# Fitting a minibinder to a Streptomyces sigma factor

A lone tryptophan sits in this binding site, on a helix just past a proline-rich loop. The target is a Sigma-70 family RNA polymerase sigma factor from Streptomyces, perhaps only one domain of it. The binder has 85 residues and four helices.

Target sequence: MTDAYERFQTIEIRTPDDVPPATPLEWQAERIRIHESRGLRGTAADAVAVLALRESVRRSLEHTGLYISDARRMGATWEQIGAALGTTEDDVRNRLRTWADGQQRMYRGDVAKGRTPLGIDDDSHREILADLTNP

Starting binder: SLAPLMSEEQKRVILAIAEDLSERGDEEAFFRVASWFLERLFDENKQRDPERARRAQDIMGDNILAKYSGKPEVIVKYLREFLAS

Predicted complex (target, then binder):
């Protein structure tokens, strides 16, 4: 039986219904879980593959700032977000500010290169930074 | 070992599906297809071309943002540019 990650890598998509319901992040987590349950019985190649999967999961979580911004828009307090993340309100604000600054840099960089810009423009960045002073 | 590359034909088909879903306003299906496609593009580039993989990851961030802002057509533009580069 082909595992979910191998299926993800090889499946052909012809209609929207061909897209599997599980995300690649879920598949990566399952592969890590399986490896850890085996202990040290794998090969060096297996161990290196797990490191690559764990790095993929780490990269997927880089969007925490986006989710912080979303929670604020939906009325969550800094305290509620801090509790959910297991961190302080100041750290939540710092993470959001750092993310927003990076999104602004990406936007400006894309504009300078003549690309359709990713990230957030200066007006959106200003709005997010203003929210950092709200309760 | 490197993750398999999608064929150029497969990439064109999936882009066309995303374009159709965006035009029809089927947001739920669009974001499911677009999210899957971007993760696949990331996976195939992560070892071959990390900068290109990072671009796919950055577009994934905007795909999440577009879901809340209702702008699938912007993600379609990013996908076209990505595939053309």
């Amino acid at each position: 039986m082909t595992d979910a990650y191998e299926r993800f890598q090889t499946i052909e998509i012809r209609t929207p219904d061909d897209v599997p319901p599980a995300t690649p992040l879920e598949w990566q987590a399952e592969r890590i879980r399986i490896h850890e349950s085996r202990g040290l019985r794998g090969t060096a190649a297996d161990a290196v593959a797990v490191l690559a999967l764990r790095e993929s999961v780490r990269r997927s979580l880089e969007h925490t700032g986006l989710y912080i911004s979303d929670a604020r828009r939906m009325g969550a307090t800094w305290e509620q977000i801090g509790a959910a993340l297991g961190t302080t309100e100041d750290d939540v604000r710092n993470r959001l500010r750092t993310w927003a600054d990076g999104q602004q840099r990406m936007y400006r960089g894309d504009v300078a290169k003549g690309r359709t810009p990713l990230g957030i423009d200066d007006d959106s960045h200003r709005e997010i930074l203003a929210d950092l002073t709200n309760p | 070992s490197l993750a398999p590359l999608m064929s150029e034909e497969q990439k064109r088909v999936i882009l066309a599906i995303a374009e159709d879903l965006s035009e029809r306003g089927d947001e739920e299906a669009f974001f499911r297809v677009a999210s899957w496609f971007l993760e696949r593009l990331f996976d195939e580039n992560k070892q071959r071309d990390p900068e290109r993989a990072r671009r796919a990851q950055d577009i994934m961030g905007d795909n999440i943002l577009a879901k809340y802002s209702g702008k699938p057509e912007v993600i379609v533009k990013y996908l076209r540019e990505f595939l053309a580069s």

All structures and binding effects here are computed, not measured. Each variant makes replacements in the template, the best binder so far.

## The two ends of the interface

Problem: What do Gln10→Met, Arg40→Lys, Phe42→His and Arg55→Gln do?

Solution: They bring a large predicted loss, with no reliable pose. In the template, Gln10 (helix 1) and Arg40 (helix 2) hydrogen-bond to target backbone, Phe42 rests against target Arg59, and Arg55 (helix 3) pairs with target Asp110. Neutral glutamine cannot keep that salt bridge, though any of the replacements could be responsible.

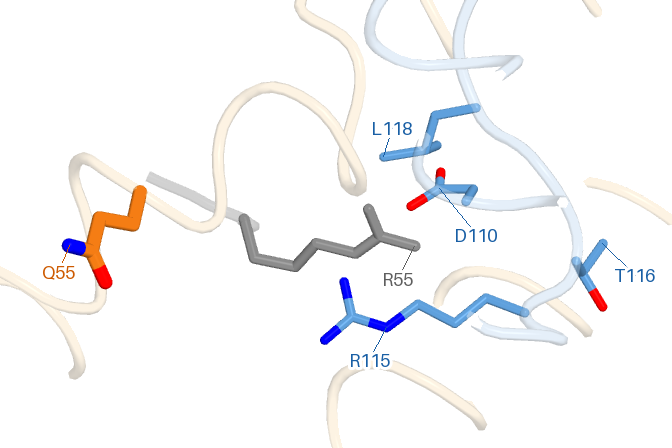
Arg55→Gln overlaid on the template's pose near target Asp110 and Arg115, with the old side chain gray, the new one orange and target residues blue. These views use one predicted model apiece and draw its polar contacts as dashes; the text goes by what most predictions agree on, which may be fewer bonds.

Problem: How do Leu65→Ala and Glu81→Leu fare?

Solution: The pair is expected to hurt badly. Alanine shortens a helix 3 side chain that meets target Leu66, while leucine lacks the oxygens with which Glu81, in helix 4, can hydrogen-bond to target Thr116.

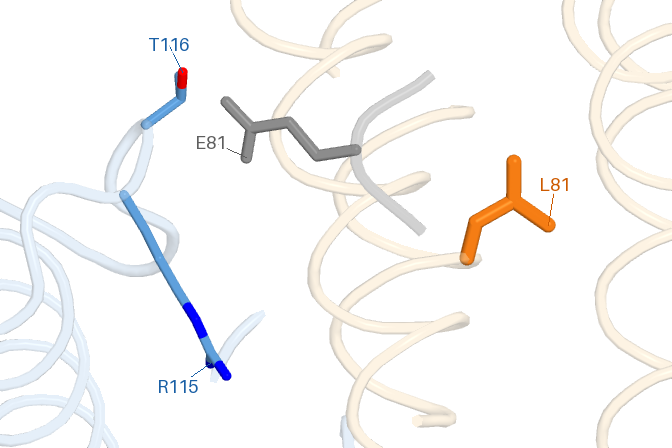
Glu81→Leu overlaid near target Arg115 and Thr116.

## The target's loops

Problem: What follows from Gln10→Ala and Arg32→Ser?

Solution: The variant is a far poorer predicted binder. Gln10 bonds to the backbone of target Ile13, and Arg32, in helix 2, to that of target Pro16. Short side chains probably cannot reach this loop.

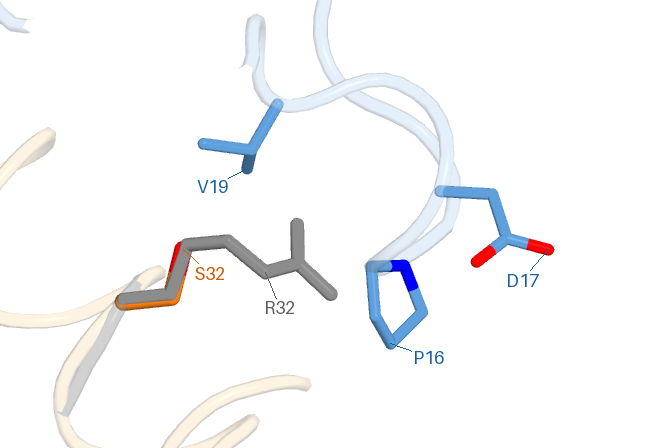
Arg32→Ser overlaid near target Pro16 and Val19.

Problem: And Gln10→Phe with Tyr78→Ile?

Solution: Predicted binding is much worse. Tyr78, in helix 4, lies along target Thr116, Pro117 and Leu118 and bonds to the proline's backbone. Both new side chains are hydrophobic and cannot donate hydrogen bonds, which may explain the loss.

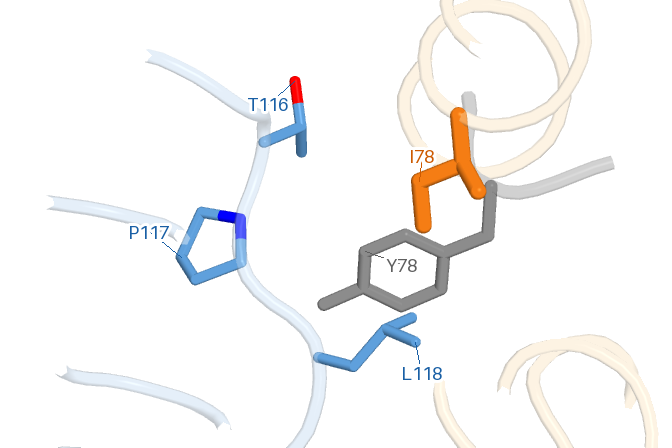
Tyr78→Ile beside target Thr116, Pro117 and Leu118.

Problem: What about Val13→Ala, Arg32→Lys, Lys46→Ile and Arg55→Gly?

Solution: This variant scores far below the template in prediction. Val13 only grazes the target, and lysine keeps the charge at 32. However, Lys46's bond to target Tyr5 and Arg55's salt bridge both become impossible, and glycine tends to loosen helices.

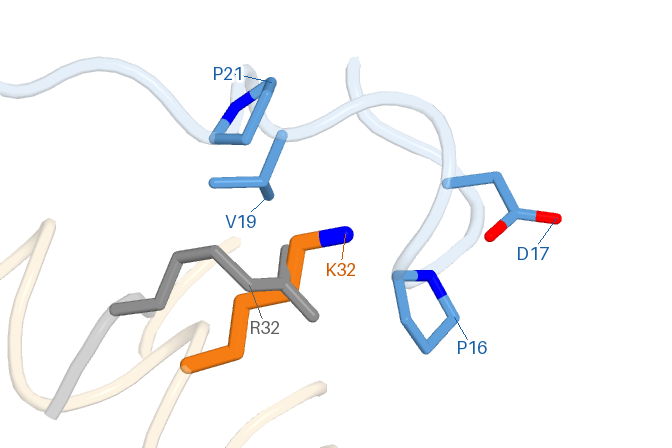
Arg32→Lys beside target Pro16, Asp17 and Val19.

Problem: What is the effect of Pro4→Leu and Trp36→Phe?

Solution: A large loss is predicted. Pro4, ahead of helix 1, touches target Gln9. Trp36, in helix 2, nestles among target Phe8, Ile11, Ile13, Val19 and Pro20, a hydrophobic patch that a smaller ring may fill poorly.

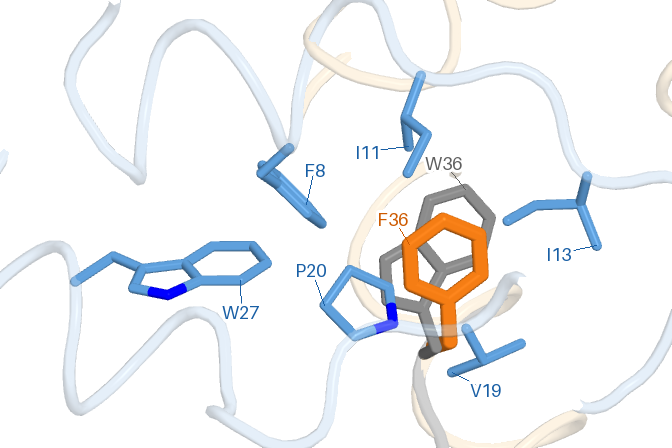
Trp36→Phe overlaid near target Phe8, Ile13 and Pro20.

## The flanks of the hydrophobic patch

Problem: How does the binder take Asp43→Asn, Lys46→Arg, Arg55→His and Glu81→Gln?

Solution: It is predicted to bind much worse. Asp43, in helix 2, bonds to target Tyr5 and Gln9, and Lys46 shares that tyrosine. All the replacements stay polar, but the altered charge or reach may upset these bonds and those at target Asp110 and Thr116.

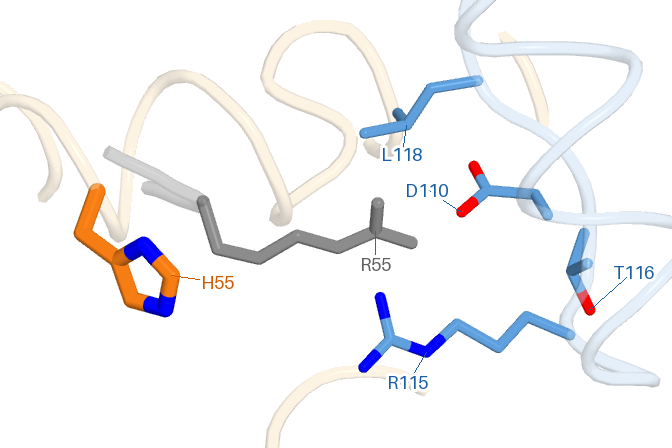
Arg55→His overlaid near target Asp110 and Arg115.

Problem: What comes of Arg32→Lys, Asp43→Glu, Ile64→Leu and Tyr78→Phe?

Solution: These are expected to hurt greatly, although each conserves its residue's character. Ile64 hardly meets the target. Glutamate lengthens the side chain facing target Tyr5, and phenylalanine lacks the hydroxyl for bonding to target Pro117. Without a trustworthy pose, the cause stays open.

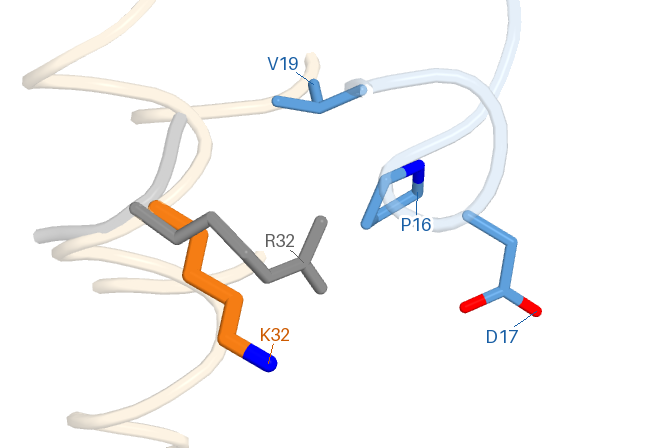
Arg32→Lys overlaid near target Pro16 and Val19.

Problem: Where do Val13→Leu, Arg32→His, Glu39→Leu and Tyr78→Arg lead?

Solution: They give a predicted gain, and this variant becomes the template. The pose shifts. Leu13 now packs against target Arg14. His32 exchanges the bond to target Pro16 for one to the backbone of target Pro20, and touches Val19 and Pro21 alongside it. In helix 2, Glu39 met target Pro24, whereas Leu39 reaches target Phe8, Trp27 and Gln28, where aromatic rings plausibly suit a nonpolar partner.

Binder Ile64 gains target Ser60, and binder Leu65 gains target His63 and Met106. There are costs too: Arg55 loses its salt bridge, and Arg78 gives up the tyrosine's contacts to sit near the like-charged target Arg115. No single replacement can take the credit.

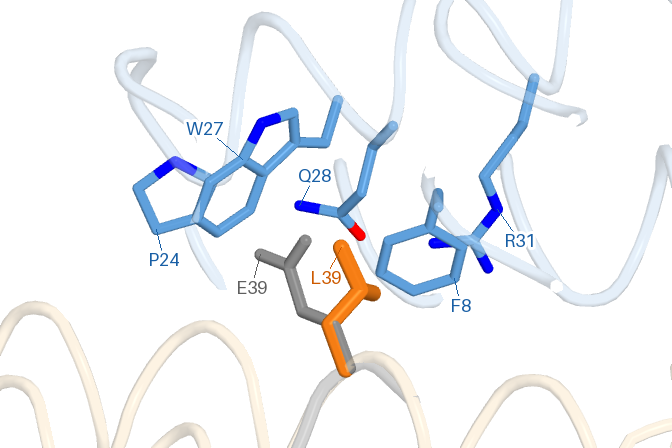
Glu39→Leu near target Phe8, Trp27 and Gln28, with the old binder overlaid on the new pose.

## Helix 2 and its neighbors

Problem: What happens with Leu13→Tyr and Leu39→Lys?

Solution: Together they are expected to hurt severely. Tyrosine may crowd target Arg14, and lysine brings a charge to the spot beside target Phe8 and Trp27, perhaps at the cost of nonpolar packing.

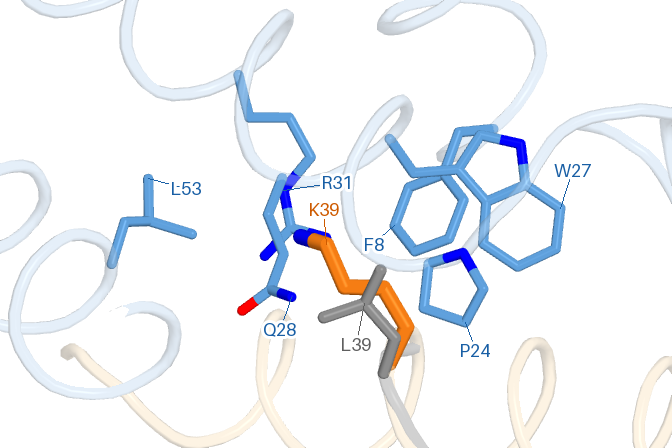
Leu39→Lys overlaid near target Phe8 and Trp27.

Problem: How do Arg40→Gln and Gln57→Met compare with the template?

Solution: They make a much poorer predicted binder. Arg40 lies against target Phe8 and bonds to the backbone of target Gln9, a reach that glutamine may lack. Methionine removes the polar tip of Gln57, which meets target Ser56 and Arg59 from helix 3.

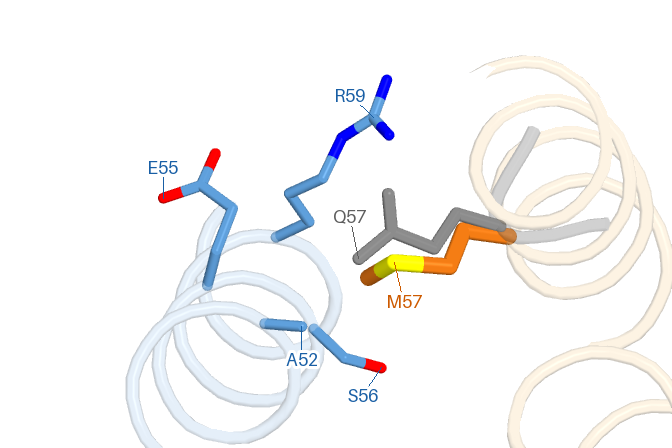
Gln57→Met overlaid near target Ser56 and Arg59.

Problem: What of Leu13→Met, Trp36→Asn, Asp62→Glu and Tyr68→Glu?

Solution: The predicted loss is large. Trp36 now also contacts target Trp27, and a small polar asparagine would probably leave its patch uncovered. Helix 3 also loses the Tyr68 ring that leans on target Leu66 and Tyr67.

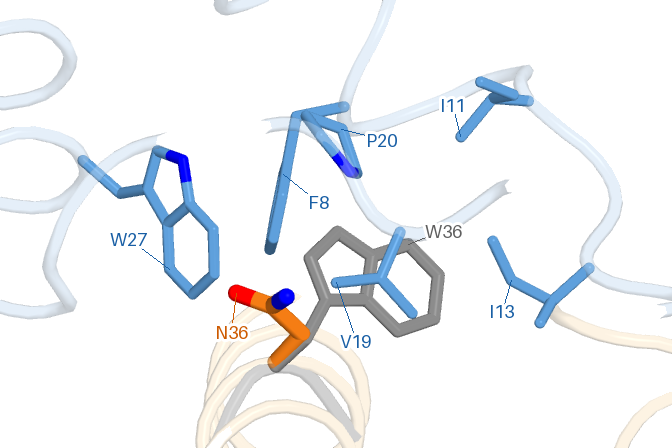
Trp36→Asn overlaid near target Phe8, Val19 and Trp27.

Problem: What do Ala3→Thr, Pro4→Phe, Phe42→Trp and Asp43→Val change?

Solution: The variant is predicted to bind worse. Thr3 makes no lasting contact, Phe4 still touches target Gln9, and position 42 moves from target Ala52 to Ser56. Asp43 bonds to target Tyr5, packs against target Phe8 and pairs with target Arg31, but Val43 keeps none of this. That is the likeliest cause, and a new contact between binder Leu39 and target Pro24 does not compensate.

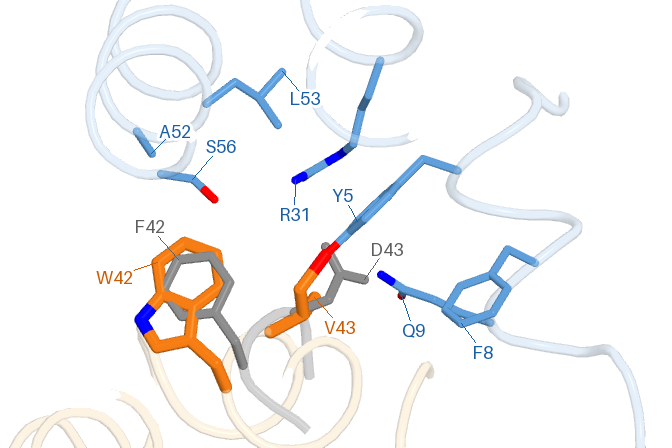
Phe42→Trp and Asp43→Val near target Tyr5, Arg31 and Ser56.

## Helix 1 and the rim

Problem: How do Gln10→Met, Gly61→Ala, Lys71→Met and Glu73→Ala perform?

Solution: Their predicted binding falls far below the template's. Gly61 and Glu73 only brush the target. Gln10 and the loop residue Lys71 bond to the backbones of target Ile13 and Pro117, respectively, and methionine's side chain can copy neither bond.

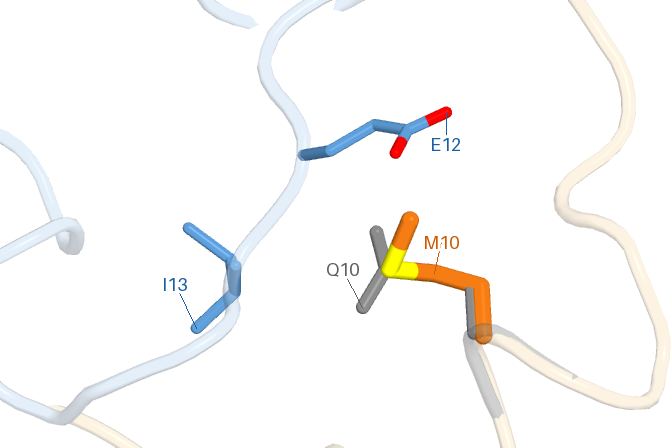
Gln10→Met overlaid near target Glu12 and Ile13.

Problem: And Gln10→Glu, Phe42→Ala, Asp62→Glu and Glu73→Arg?

Solution: Here a heavy loss is predicted. Glutamate keeps Gln10's shape but cannot donate a hydrogen bond, and target Glu12 may repel it. Alanine also removes the ring facing target Ala52, while Glu62 adds length beside target Leu118.

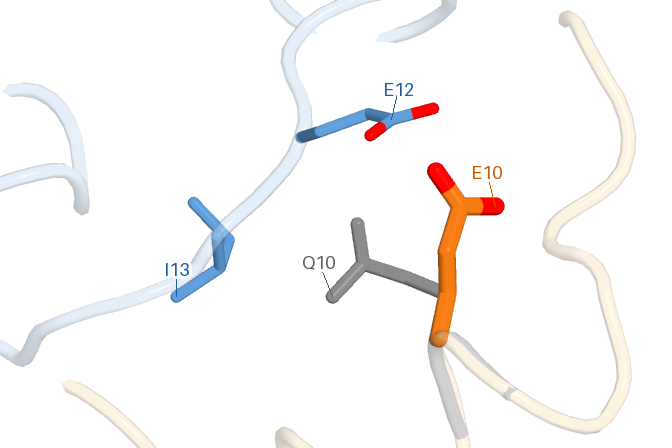
Gln10→Glu overlaid near target Glu12 and Ile13.

## Facing the aromatic cluster

Problem: What results from Pro4→Val, Arg40→Ile, Phe42→Tyr and Asp58→Gly?

Solution: The set is expected to hurt considerably. Isoleucine cannot reproduce Arg40's bond to target Gln9. Glycine removes Asp58's salt bridge with target Arg59 and may destabilize helix 3.

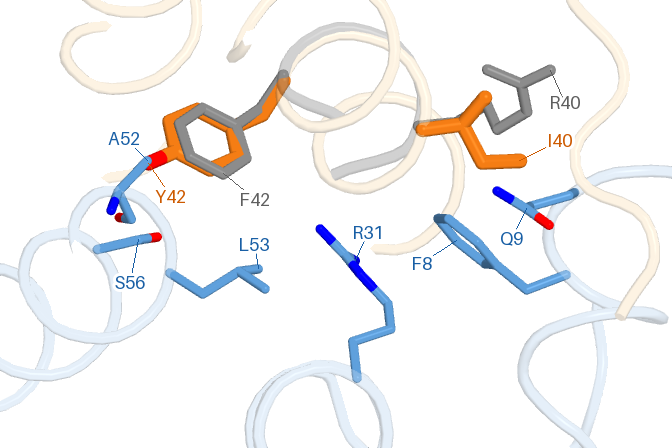
Arg40→Ile and Phe42→Tyr overlaid near target Phe8, Gln9 and Ala52.

Problem: What about Arg40→Met with Arg78→Leu?

Solution: This is a far poorer predicted binder. Leucine removes a positive charge near target Arg115, but any relief is apparently outweighed. Methionine offers length without arginine's hydrogen-bond donors, so the bond to target Gln9 may be what is missed.

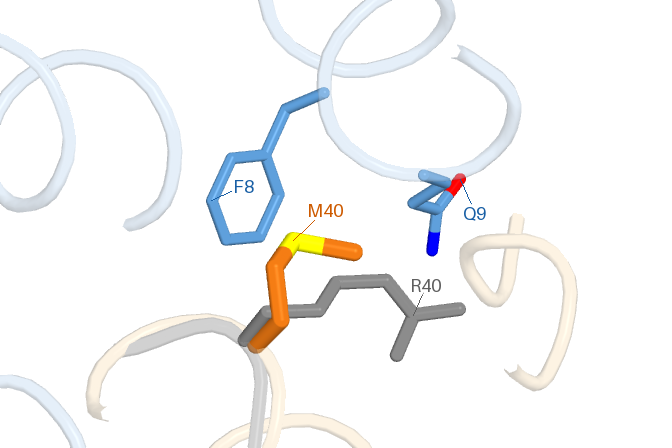
Arg40→Met overlaid near target Phe8 and Gln9.

Problem: What do Val33→Phe and Leu39→Met bring?

Solution: The variant is predicted to bind far better and becomes the template. Phe33, in helix 2, keeps valine's contacts with target Pro16 and Val19 and adds target Ile13. Met39 keeps target Trp27 while trading Phe8 and Gln28 for Tyr5. A larger ring and a flexible nonpolar chain plausibly fit this surface more closely, though their effects cannot be separated.

Elsewhere, binder His32 gains target Thr23, Asp43 packs against target Tyr5, and Tyr68 bonds to target Asp70. Binder Asp58 loses its salt bridge.

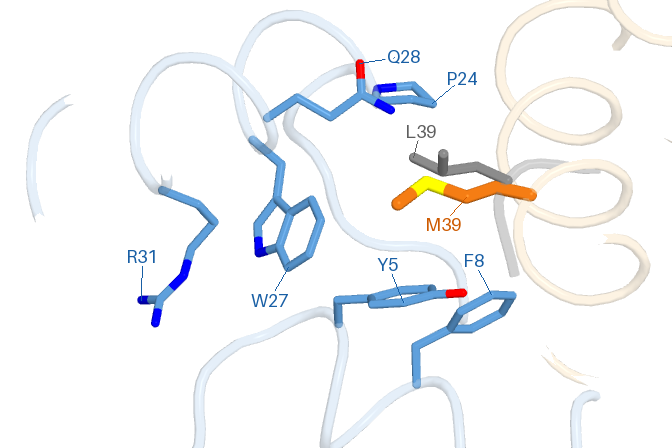
Leu39→Met beside target Tyr5, Phe8 and Trp27.

Problem: How do Met39→Ile, Arg40→Gln, Asp62→Thr and Ala66→Asp turn out?

Solution: They produce a large predicted loss. Branched isoleucine may fit poorly against target Tyr5 and Trp27, and glutamine may miss Arg40's bonds to the backbone of target Phe8 and Gln9. Asp66 also puts a charge near the hydrophobic target Leu118.

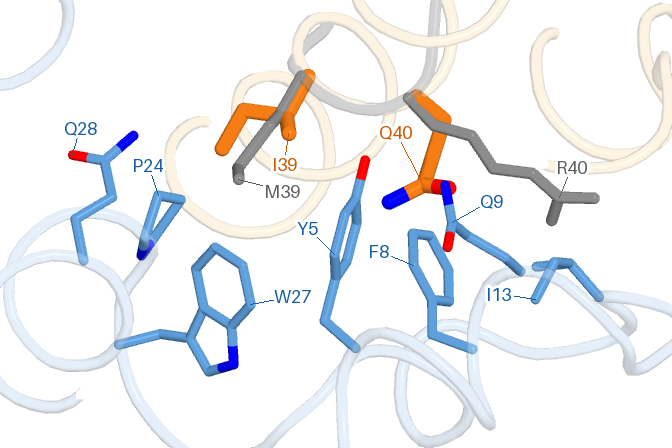
Met39→Ile and Arg40→Gln overlaid near target Tyr5, Phe8 and Trp27.

## What this target wants

The best design carries Val13→Leu, Arg32→His, Val33→Phe, Glu39→Met and Tyr78→Arg. It is a far better predicted binder than the start, with a confidently modelled interface.

Final binder: SLAPLMSEEQKRLILAIAEDLSERGDEEAFFHFASWFLMRLFDENKQRDPERARRAQDIMGDNILAKYSGKPEVIVKRLREFLAS

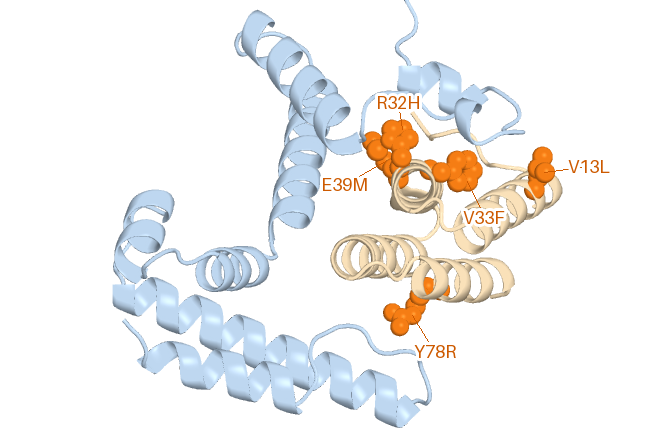
The final complex, with the target pale blue, the binder pale orange and changed side chains as orange spheres.

The predictions favor large nonpolar side chains on helix 2. Trp36 spreads from target Tyr5 and Phe8 across the proline-rich loop to Trp27, flanked by binder Phe33 and Met39. Helix 1 adds packing through Leu13, Ile14, Ile17 and Leu21.

Around this core, they favor polar groups that reach the target's backbone: Gln10, His32, Arg40 and Lys71. Binder Asp43 supplies a hydrogen bond to target Tyr5. Further along, Ile64, Leu65 and Tyr68 pack helix 3 against the target, while in the final model Arg78 and Glu81 pair with target Asp110 and Arg115, respectively.

The predictions argue against shrinking Trp36, putting a charge at 39, or replacing Gln10, Arg40 or Asp43, even with similar residues. Since every variant combines replacements, these preferences remain inferences.